Scientist: The site on this viral terminal repeat-encoded protein is mostly helical, with glutamates scattered among leucines and aromatic rings. How does a nanobody cover the greasy parts while satisfying those charges?

Target: MLKMKINQLNNAKKLYETLFAIEFDSTIEEDWTIDNDSLEAKLFLELSDEGKKVYAMSHAKQWANIVMDMEEEEYRSYYGNDLDYILEEM

Starting nanobody, numbered sequentially: QVQLVESGGGSVQAGGSLRLSCAASGNIRRIFVLGWFRQAPGKEREGVAALNVYIGITYYADSVKGRFTVSLDNAKNTVYLQMNSLKPEDTALYYCAAKLMTPRGQRLGGKDLDYWGQGTQVTVSA

Predicted complex (target, then binder):
Amino acid sequence: MLKMKINQLNNAKKLYETLFAIEFDSTIEEDWTIDNDSLEAKLFLELSDEGKKVYAMSHAKQWANIVMDMEEEEYRSYYGNDLDYILEEM
Amino acid sequence: QVQLVESGGGSVQAGGSLRLSCAASGNIRRIFVLGWFRQAPGKEREGVAALNVYIGITYYADSVKGRFTVSLDNAKNTVYLQMNSLKPEDTALYYCAAKLMTPRGQRLGGKDLDYWGQGTQVTVSA
């Protein structure tokens, strides 16, 4: 498998948008009450509904930016082949 | 790797003030939450204050609300804990901690990647 940076792919924009959506939805849908002793859980649980969306947007945007800068080996450690259908598009 | 170095601890009489600093270095782009914990002798470590580094949302334990303020200087990659109106029960070893951003529910799991400083002692005498 060729070594390449994720941001150099032809469909990089679609991958970014998919990564953002996954992280936003996962953050909103997570049951934060399971481990509410962590500082992150305490931060999230005190937010209004709109504040929670802003928090999730911040996480999703920054994580997607980090992923787009990864080398393939690091990317695969998080996603394996799960998003390869996007890489096959276009 | 992230390194966290605390400073600013010391001894003060009740009613006094101290400001703790925590300088972050290394791969700091992944840091999502910076916070302060404390541990008094014979007690469990407890969360004191935290800050989301991107949107500035803060948390405070009830025991310190109104007295402690957490803040961030992005230019210096340093989080501060301003502690006013100190009480003897605030005596503890204070730790800076960073929670790294991880994907929610991904293959590596959402397990916290916590980095901790070595701590700075705060002693408040009656």
């Amino acid at each position: 498998m060729l070594k390449m940076k994720i941001n150099q792919l032809n469909n990089a924009k679609k991958l970014y948008e998919t990564l953002f959506a996954i992280e936003f939805d996962s953050t909103i849908e997570e049951d934060w009450t399971i481990d509410n002793d962590s500082l992150e859980a305490k931060l999230f649980l005190e937010l209004s509904d709109e504040g929670k969306k802003v928090y999730a947007m911040s996480h999703a945007k920054q994580w997607a930016n980090i992923v787009m800068d990864m080398e393939e080996e690091e990317y695969r450690s998080y996603y394996g082949n799960d998003l390869d259908y996007i890489l096959e598009e276009m | 790797q992230v390194q966290l170095v605390e400073s600013g601890g010391g001894s003060v009489q009740a009613g006094g003030s101290l400001r703790l600093s925590c300088a972050a270095s290394g791969n700091i782009r992944r840091i999502f939450v910076l916070g302060w914990f404390r541990q008094a002798p014979g007690k469990e470590r407890e969360g004191v204050a935290a800050l989301n580094v991107y949107i500035g949302i803060t948390y405070y334990a009830d025991s310190v609300k109104g007295r402690f303020t957490v803040s961030l200087d992005n230019a210096k990659n340093t989080v501060y804990l301003q502690m006013n109106s100190l009480k003897p029960e605030d005596t503890a070893l204070y730790y800076c901690a960073a929670k790294l951003m991880t994907p929610r529910g991904q293959r590596l799991g959402g397990k916290d990647l916590d980095y901790w400083g070595q701590g700075t002692q705060v002693t408040v005498s009656a």

Colleague: The structures and effects here are a model's predictions, and real binding may differ.

Scientist: If p.Pro103Val were built, would it be expected to beat the starting design at binding?

Colleague: Probably not; it would fall short. In CDR3, valine keeps proline's packing against target Trp63 and Tyr78, and binder Leu108 reaches target Tyr79. Perhaps proline's ring also shapes the loop.

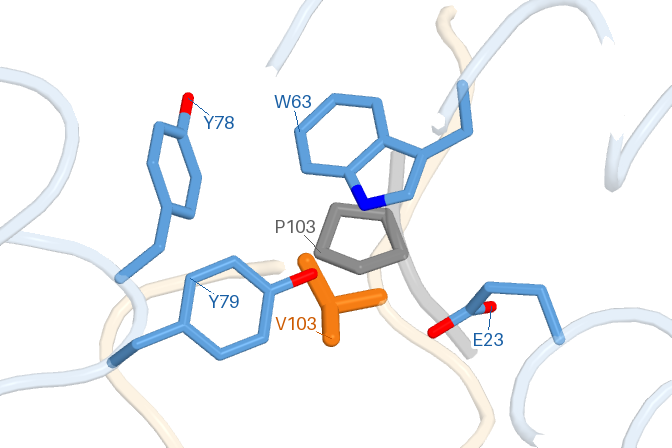
p.Pro103Val (old side chain gray, new orange) beside target Trp63, Tyr78 and Tyr79 (blue). Only one of the repeated predictions is pictured each time, with dashes for its possible hydrogen bonds; a bond that most other predictions lack is treated as absent in the text.

Scientist: Would p.Pro103Leu with p.Leu108Arg hurt binding?

Colleague: Yes, it's predicted to hurt badly. Binder Leu108 has no stable contact to lose, so the proline is again suspect, but this variant can't be placed reliably.

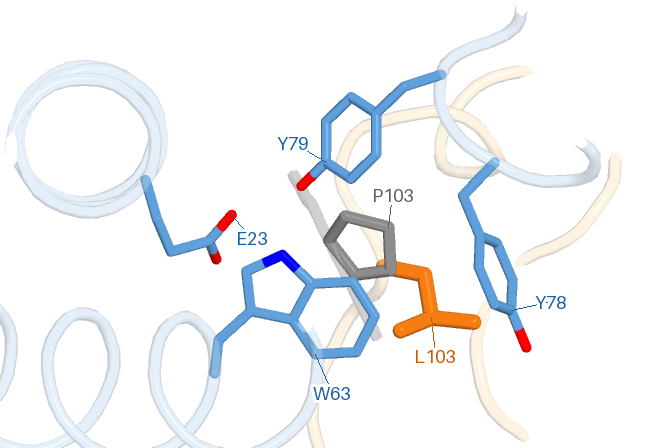
p.Pro103Leu beside target Trp63, Tyr78 and Tyr79.

Scientist: Is binding worse or better with p.Ile55Lys and p.Arg104Tyr?

Colleague: Predicted worse. CDR2's Ile55 covers target Val54 and Tyr55, while CDR3's Arg104 forms salt bridges with target Glu30 and Glu40. Adding charge at the first site or removing it at the second could hurt, though the new arrangement is uncertain.

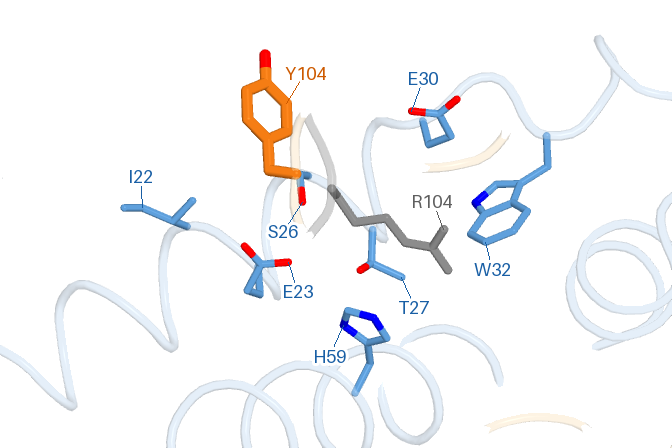
p.Arg104Tyr beside target Glu23, Glu30 and Trp32.

Scientist: Is a variant with p.Arg30Met and p.Pro103Asn predicted to bind better?

Colleague: No; it would probably do worse. The binder shifts. CDR1's residue 30 trades packing on target Trp63 and Ile66, and a hydrogen bond to Tyr78, for packing on target Met70, Tyr78 and Tyr79. Binder Asn103 keeps target Trp63 but loses Tyr78. Either swap could be responsible.

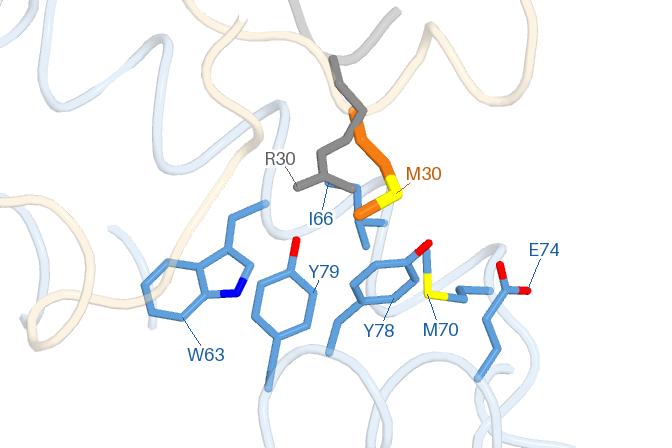
p.Arg30Met beside target Met70, Tyr78 and Tyr79.

Scientist: Would p.Ala50Leu with p.Leu51Met weaken the grip?

Colleague: Yes, that's the prediction. In CDR2, Ala50 rests against target Leu39, and Leu51 grazes target Leu43. The variant has no dependable placement, so crowding at position 50 is only a guess.

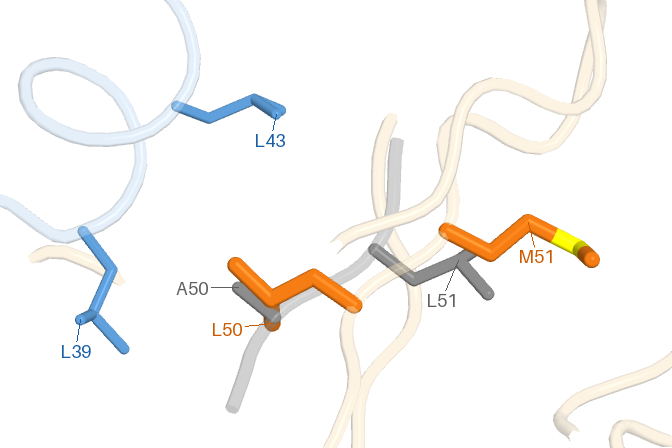
p.Ala50Leu and p.Leu51Met beside target Leu39 and Leu43.

Scientist: Worse or better with p.Met101Phe and p.Arg104Leu?

Colleague: Binding is expected to be worse. CDR3's Met101 lies against target His59, Gln62 and Trp63, where a rigid ring may fit poorly, and leucine cannot replace arginine's salt bridges. The new contacts are too uncertain to check either idea.

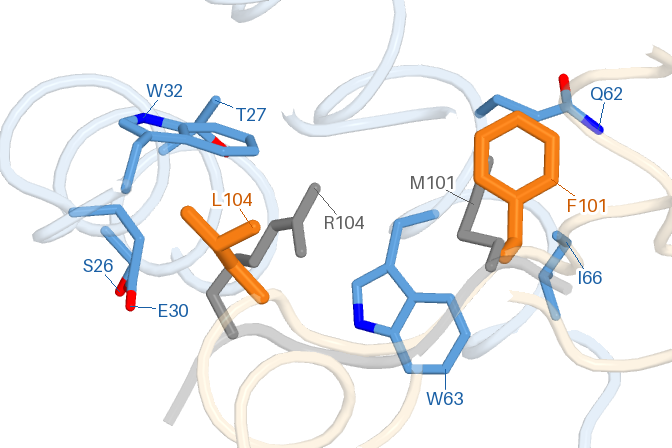
p.Met101Phe and p.Arg104Leu beside target Glu30, Trp32, Gln62 and Trp63.

Scientist: Would p.Thr102Asn with p.Leu108Asn outbind the starting design?

Colleague: Probably not; they're predicted to be even. CDR3's residue 102 goes from brushing target Glu23 and His59 to a backbone hydrogen bond with His59, while binder position 108 stays unengaged. Binder Asp112 no longer sits near the like-charged target Glu40, without evident benefit. Neither swap is kept.

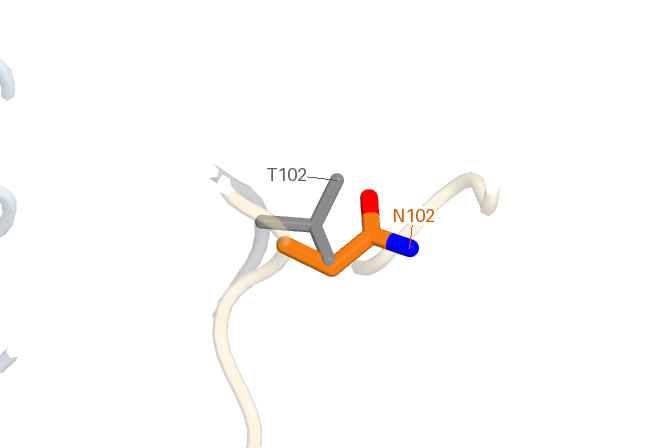
p.Thr102Asn, with no target residue close enough to draw.

Scientist: Would p.Arg29Lys with p.Arg104Ala hurt binding?

Colleague: No, no real effect is expected. CDR1's residue 29 loses target Ile66 and its salt bridge to target Asp69. Binder Ala104 keeps the backbone hydrogen bond to target Glu23 and packing on Ser26, but neither salt bridge. Binder Arg107 may compensate, now engaging target Thr27, Glu30 and Trp32. The start remains the working design.

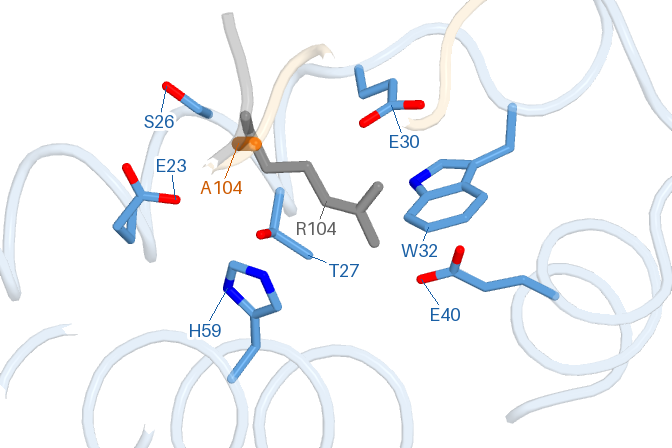
p.Arg104Ala beside target Glu23, Ser26 and Glu30.

Scientist: Is binding worse or better with p.Arg29Phe and p.Met101Ile?

Colleague: Predicted better, so both enter the working design. Binder Phe29 gives up target Ile66 and Asp69 and only skims Gln62. Binder Ile101 meets target His59, Gln62 and Trp63, as methionine does. A stiffer, branched side chain may suit that surface, but the contacts don't explain the gain, and neither swap is isolated.

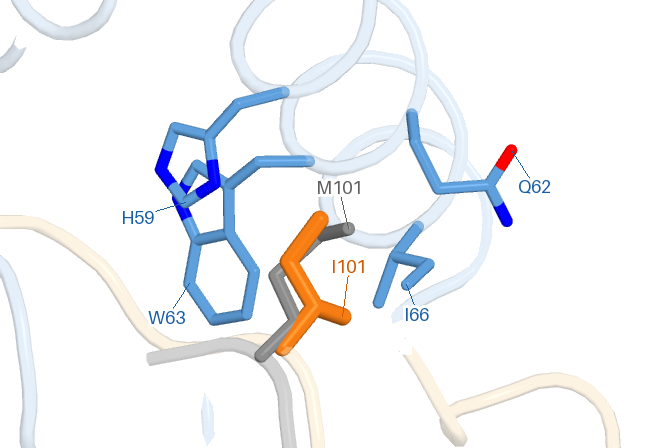
p.Met101Ile beside target His59, Gln62 and Trp63.

Scientist: If p.Tyr54Pro were added, would it be expected to bind better still?

Colleague: Most likely, yes, and it's kept. This CDR2 position moves its packing from target Gln62 to Ser58. Binder Phe29 gains a backbone hydrogen bond to target Gln62, although binder Ile55 loses target Tyr55. Removing the large ring may free that glutamine, or proline may steady the loop.

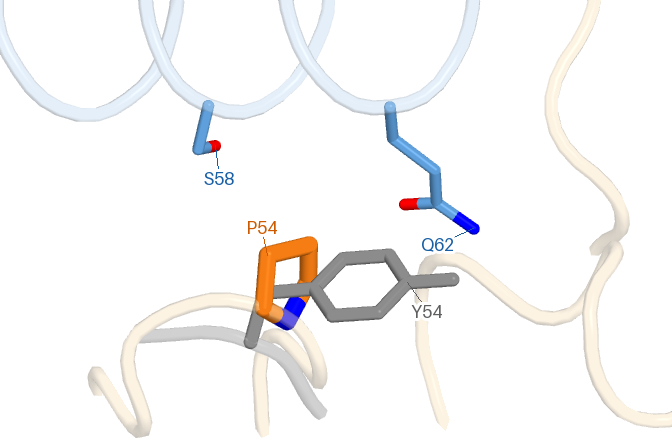
p.Tyr54Pro beside target Ser58 and Gln62.

Scientist: Would p.Phe29Ile with p.Pro54Leu harm binding?

Colleague: Yes, it's expected to. The bond to target Gln62 and packing on Ser58 both survive, but binder Asn52 loses target Tyr55. That could reflect a change in loop shape, though either swap might cause it.

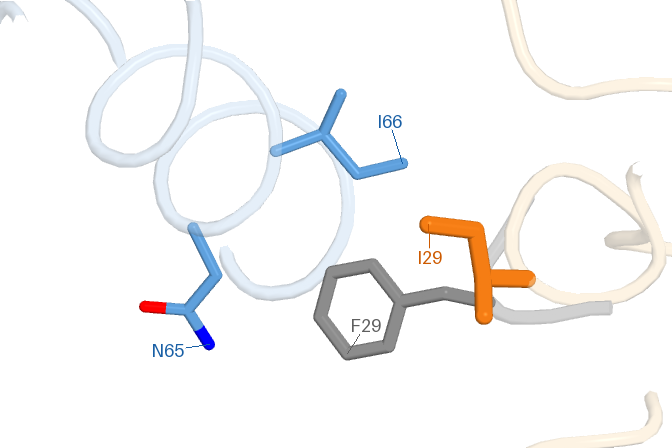
p.Phe29Ile beside target Asn65 and Ile66.

Scientist: Worse or better with p.Leu108Val?

Colleague: Neither; predicted binding is unchanged. Neither side chain holds a lasting target contact at this CDR3 position, so trimming it presumably matters little. Leucine stays.

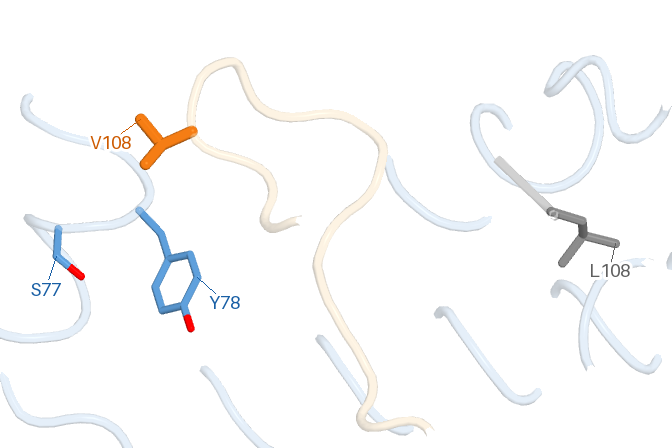
p.Leu108Val, with the old binder overlaid on the new pose, beside target Ser77 and Tyr78.

Scientist: Would p.Pro103Trp with p.Gly105Ser beat the working design at binding?

Colleague: Probably not; it's predicted to fall far short. Tryptophan keeps target Trp63 and Tyr78, adding packing and a hydrogen bond with Tyr79. Serine exchanges glycine's backbone bond to target Glu23 for a bond to Thr27 and packing on Thr27 and His59. Despite the added contacts, CDR3 may miss the backbone geometry that proline and glycine allow.

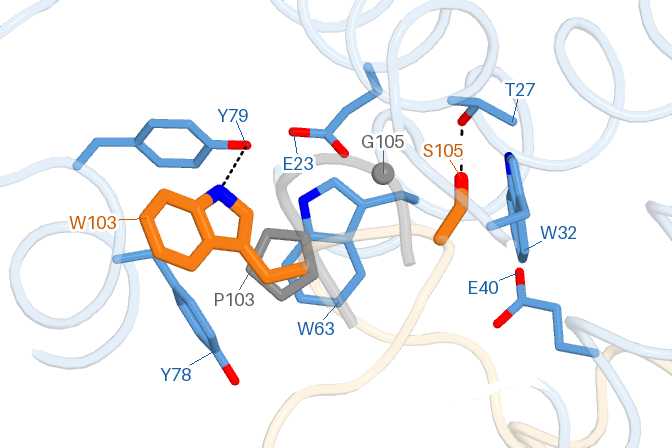
p.Pro103Trp and p.Gly105Ser beside target Glu23, Thr27, Trp63 and Tyr79.

Scientist: Would p.Arg104Val hurt how the binder sticks?

Colleague: Yes, a large loss is predicted. Valine settles against target Leu19, Ile22, Glu23, Ala60 and Trp63, its backbone bonding to Tyr79. Binder residues 104 and 105 both lose their backbone bonds to target Glu23, and binder Lys65 loses its salt bridge to target Glu46. Greasy packing apparently can't repay those polar losses.

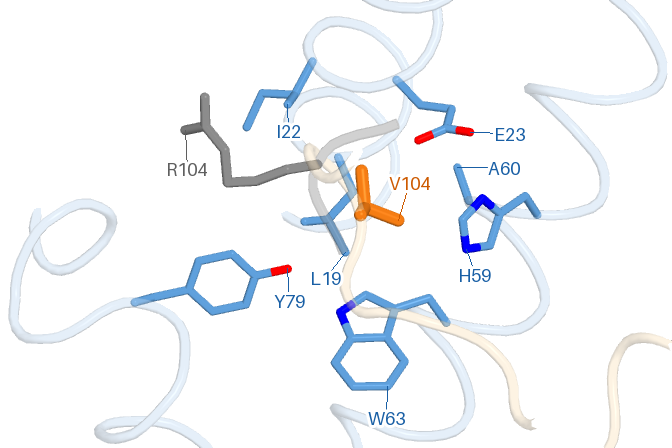
p.Arg104Val beside target Leu19, Ile22, Glu23 and Trp63.

Scientist: Is binding worse or better with p.Ile57Ala and p.Lys111Asn?

Colleague: Better, as modelled, and both are kept. In CDR2, alanine only brushes target Leu43 and Leu47, where isoleucine packs, but binder Asn52 now reaches target Leu43 and binder Ile55 regains target Tyr55. The smaller residue may let its neighbors settle. CDR3's position 111 has no firm contact either way, though losing its charge could contribute.

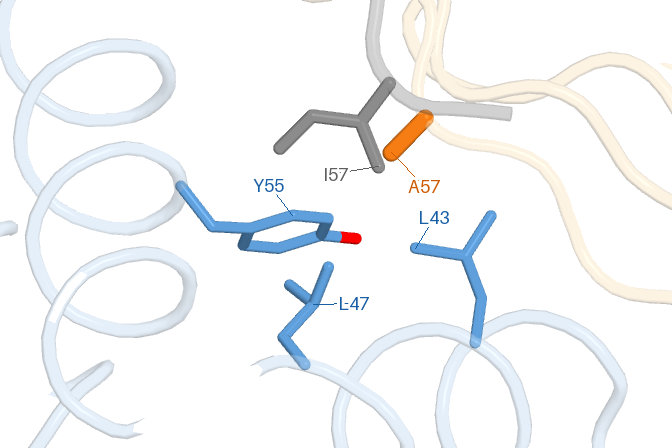
p.Ile57Ala beside target Leu43, Leu47 and Tyr55.

Scientist: If p.Ile31Arg with p.Arg104His were built, would it be predicted to bind better?

Colleague: No; it would probably trail far behind. CDR1's residue 31 just grazes target Gln62 either way. Binder His104 keeps the backbone bond to target Glu23 and hydrogen-bonds to Ser26 and Glu30, but loses arginine's salt bridges and packing on target Thr27, Trp32 and His59. Binder Gly105 also releases target Glu23. Shorter, mostly neutral histidine seems a poor substitute, though the other swap may share blame.

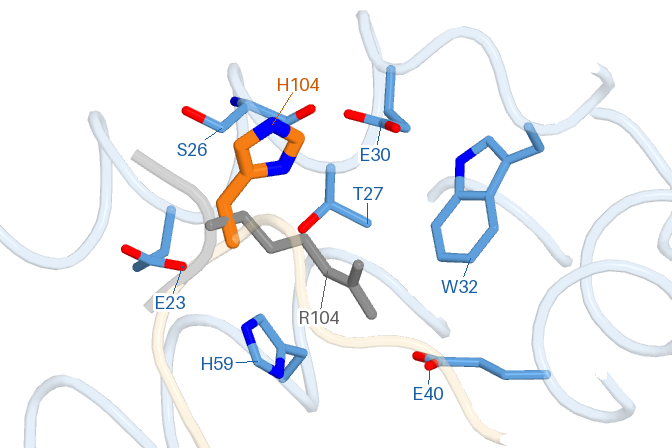
p.Arg104His beside target Glu23, Ser26, Glu30 and Glu40.

Scientist: Which design comes out best?

Colleague: The one carrying p.Arg29Phe, p.Tyr54Pro, p.Ile57Ala, p.Met101Ile and p.Lys111Asn, predicted to bind far better than the start: QVQLVESGGGSVQAGGSLRLSCAASGNIFRIFVLGWFRQAPGKEREGVAALNVPIGATYYADSVKGRFTVSLDNAKNTVYLQMNSLKPEDTALYYCAAKLITPRGQRLGGNDLDYWGQGTQVTVSA

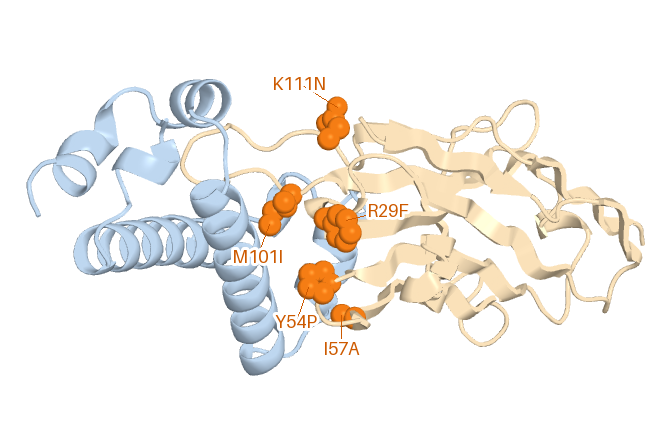
The final complex, target pale blue and binder pale orange, with changed side chains as orange spheres.

Scientist: So what does this target want?

Colleague: The predictions favor nonpolar cover for its helices: binder Phe37, Ala50 and Tyr59 on target Leu39, binder Phe32 and Ile55 on target Tyr55, and binder Ile101 and Pro103 on target Trp63. Positive side chains answer its glutamates: binder Arg30, Lys65 and Lys99 pair with target Glu74, Glu46 and Glu40 respectively, and binder Arg104 with target Glu30 and Glu40.

In the binder, the predictions also favor proline at 54 and 103, backbone bonds from 104 and 105 to target Glu23, and possibly a small residue at 57. Be wary of bulk at 50, and avoid replacing Arg104: only the alanine variant holds level, with another arginine stepping in. Extra contacts alone don't ensure better predicted binding.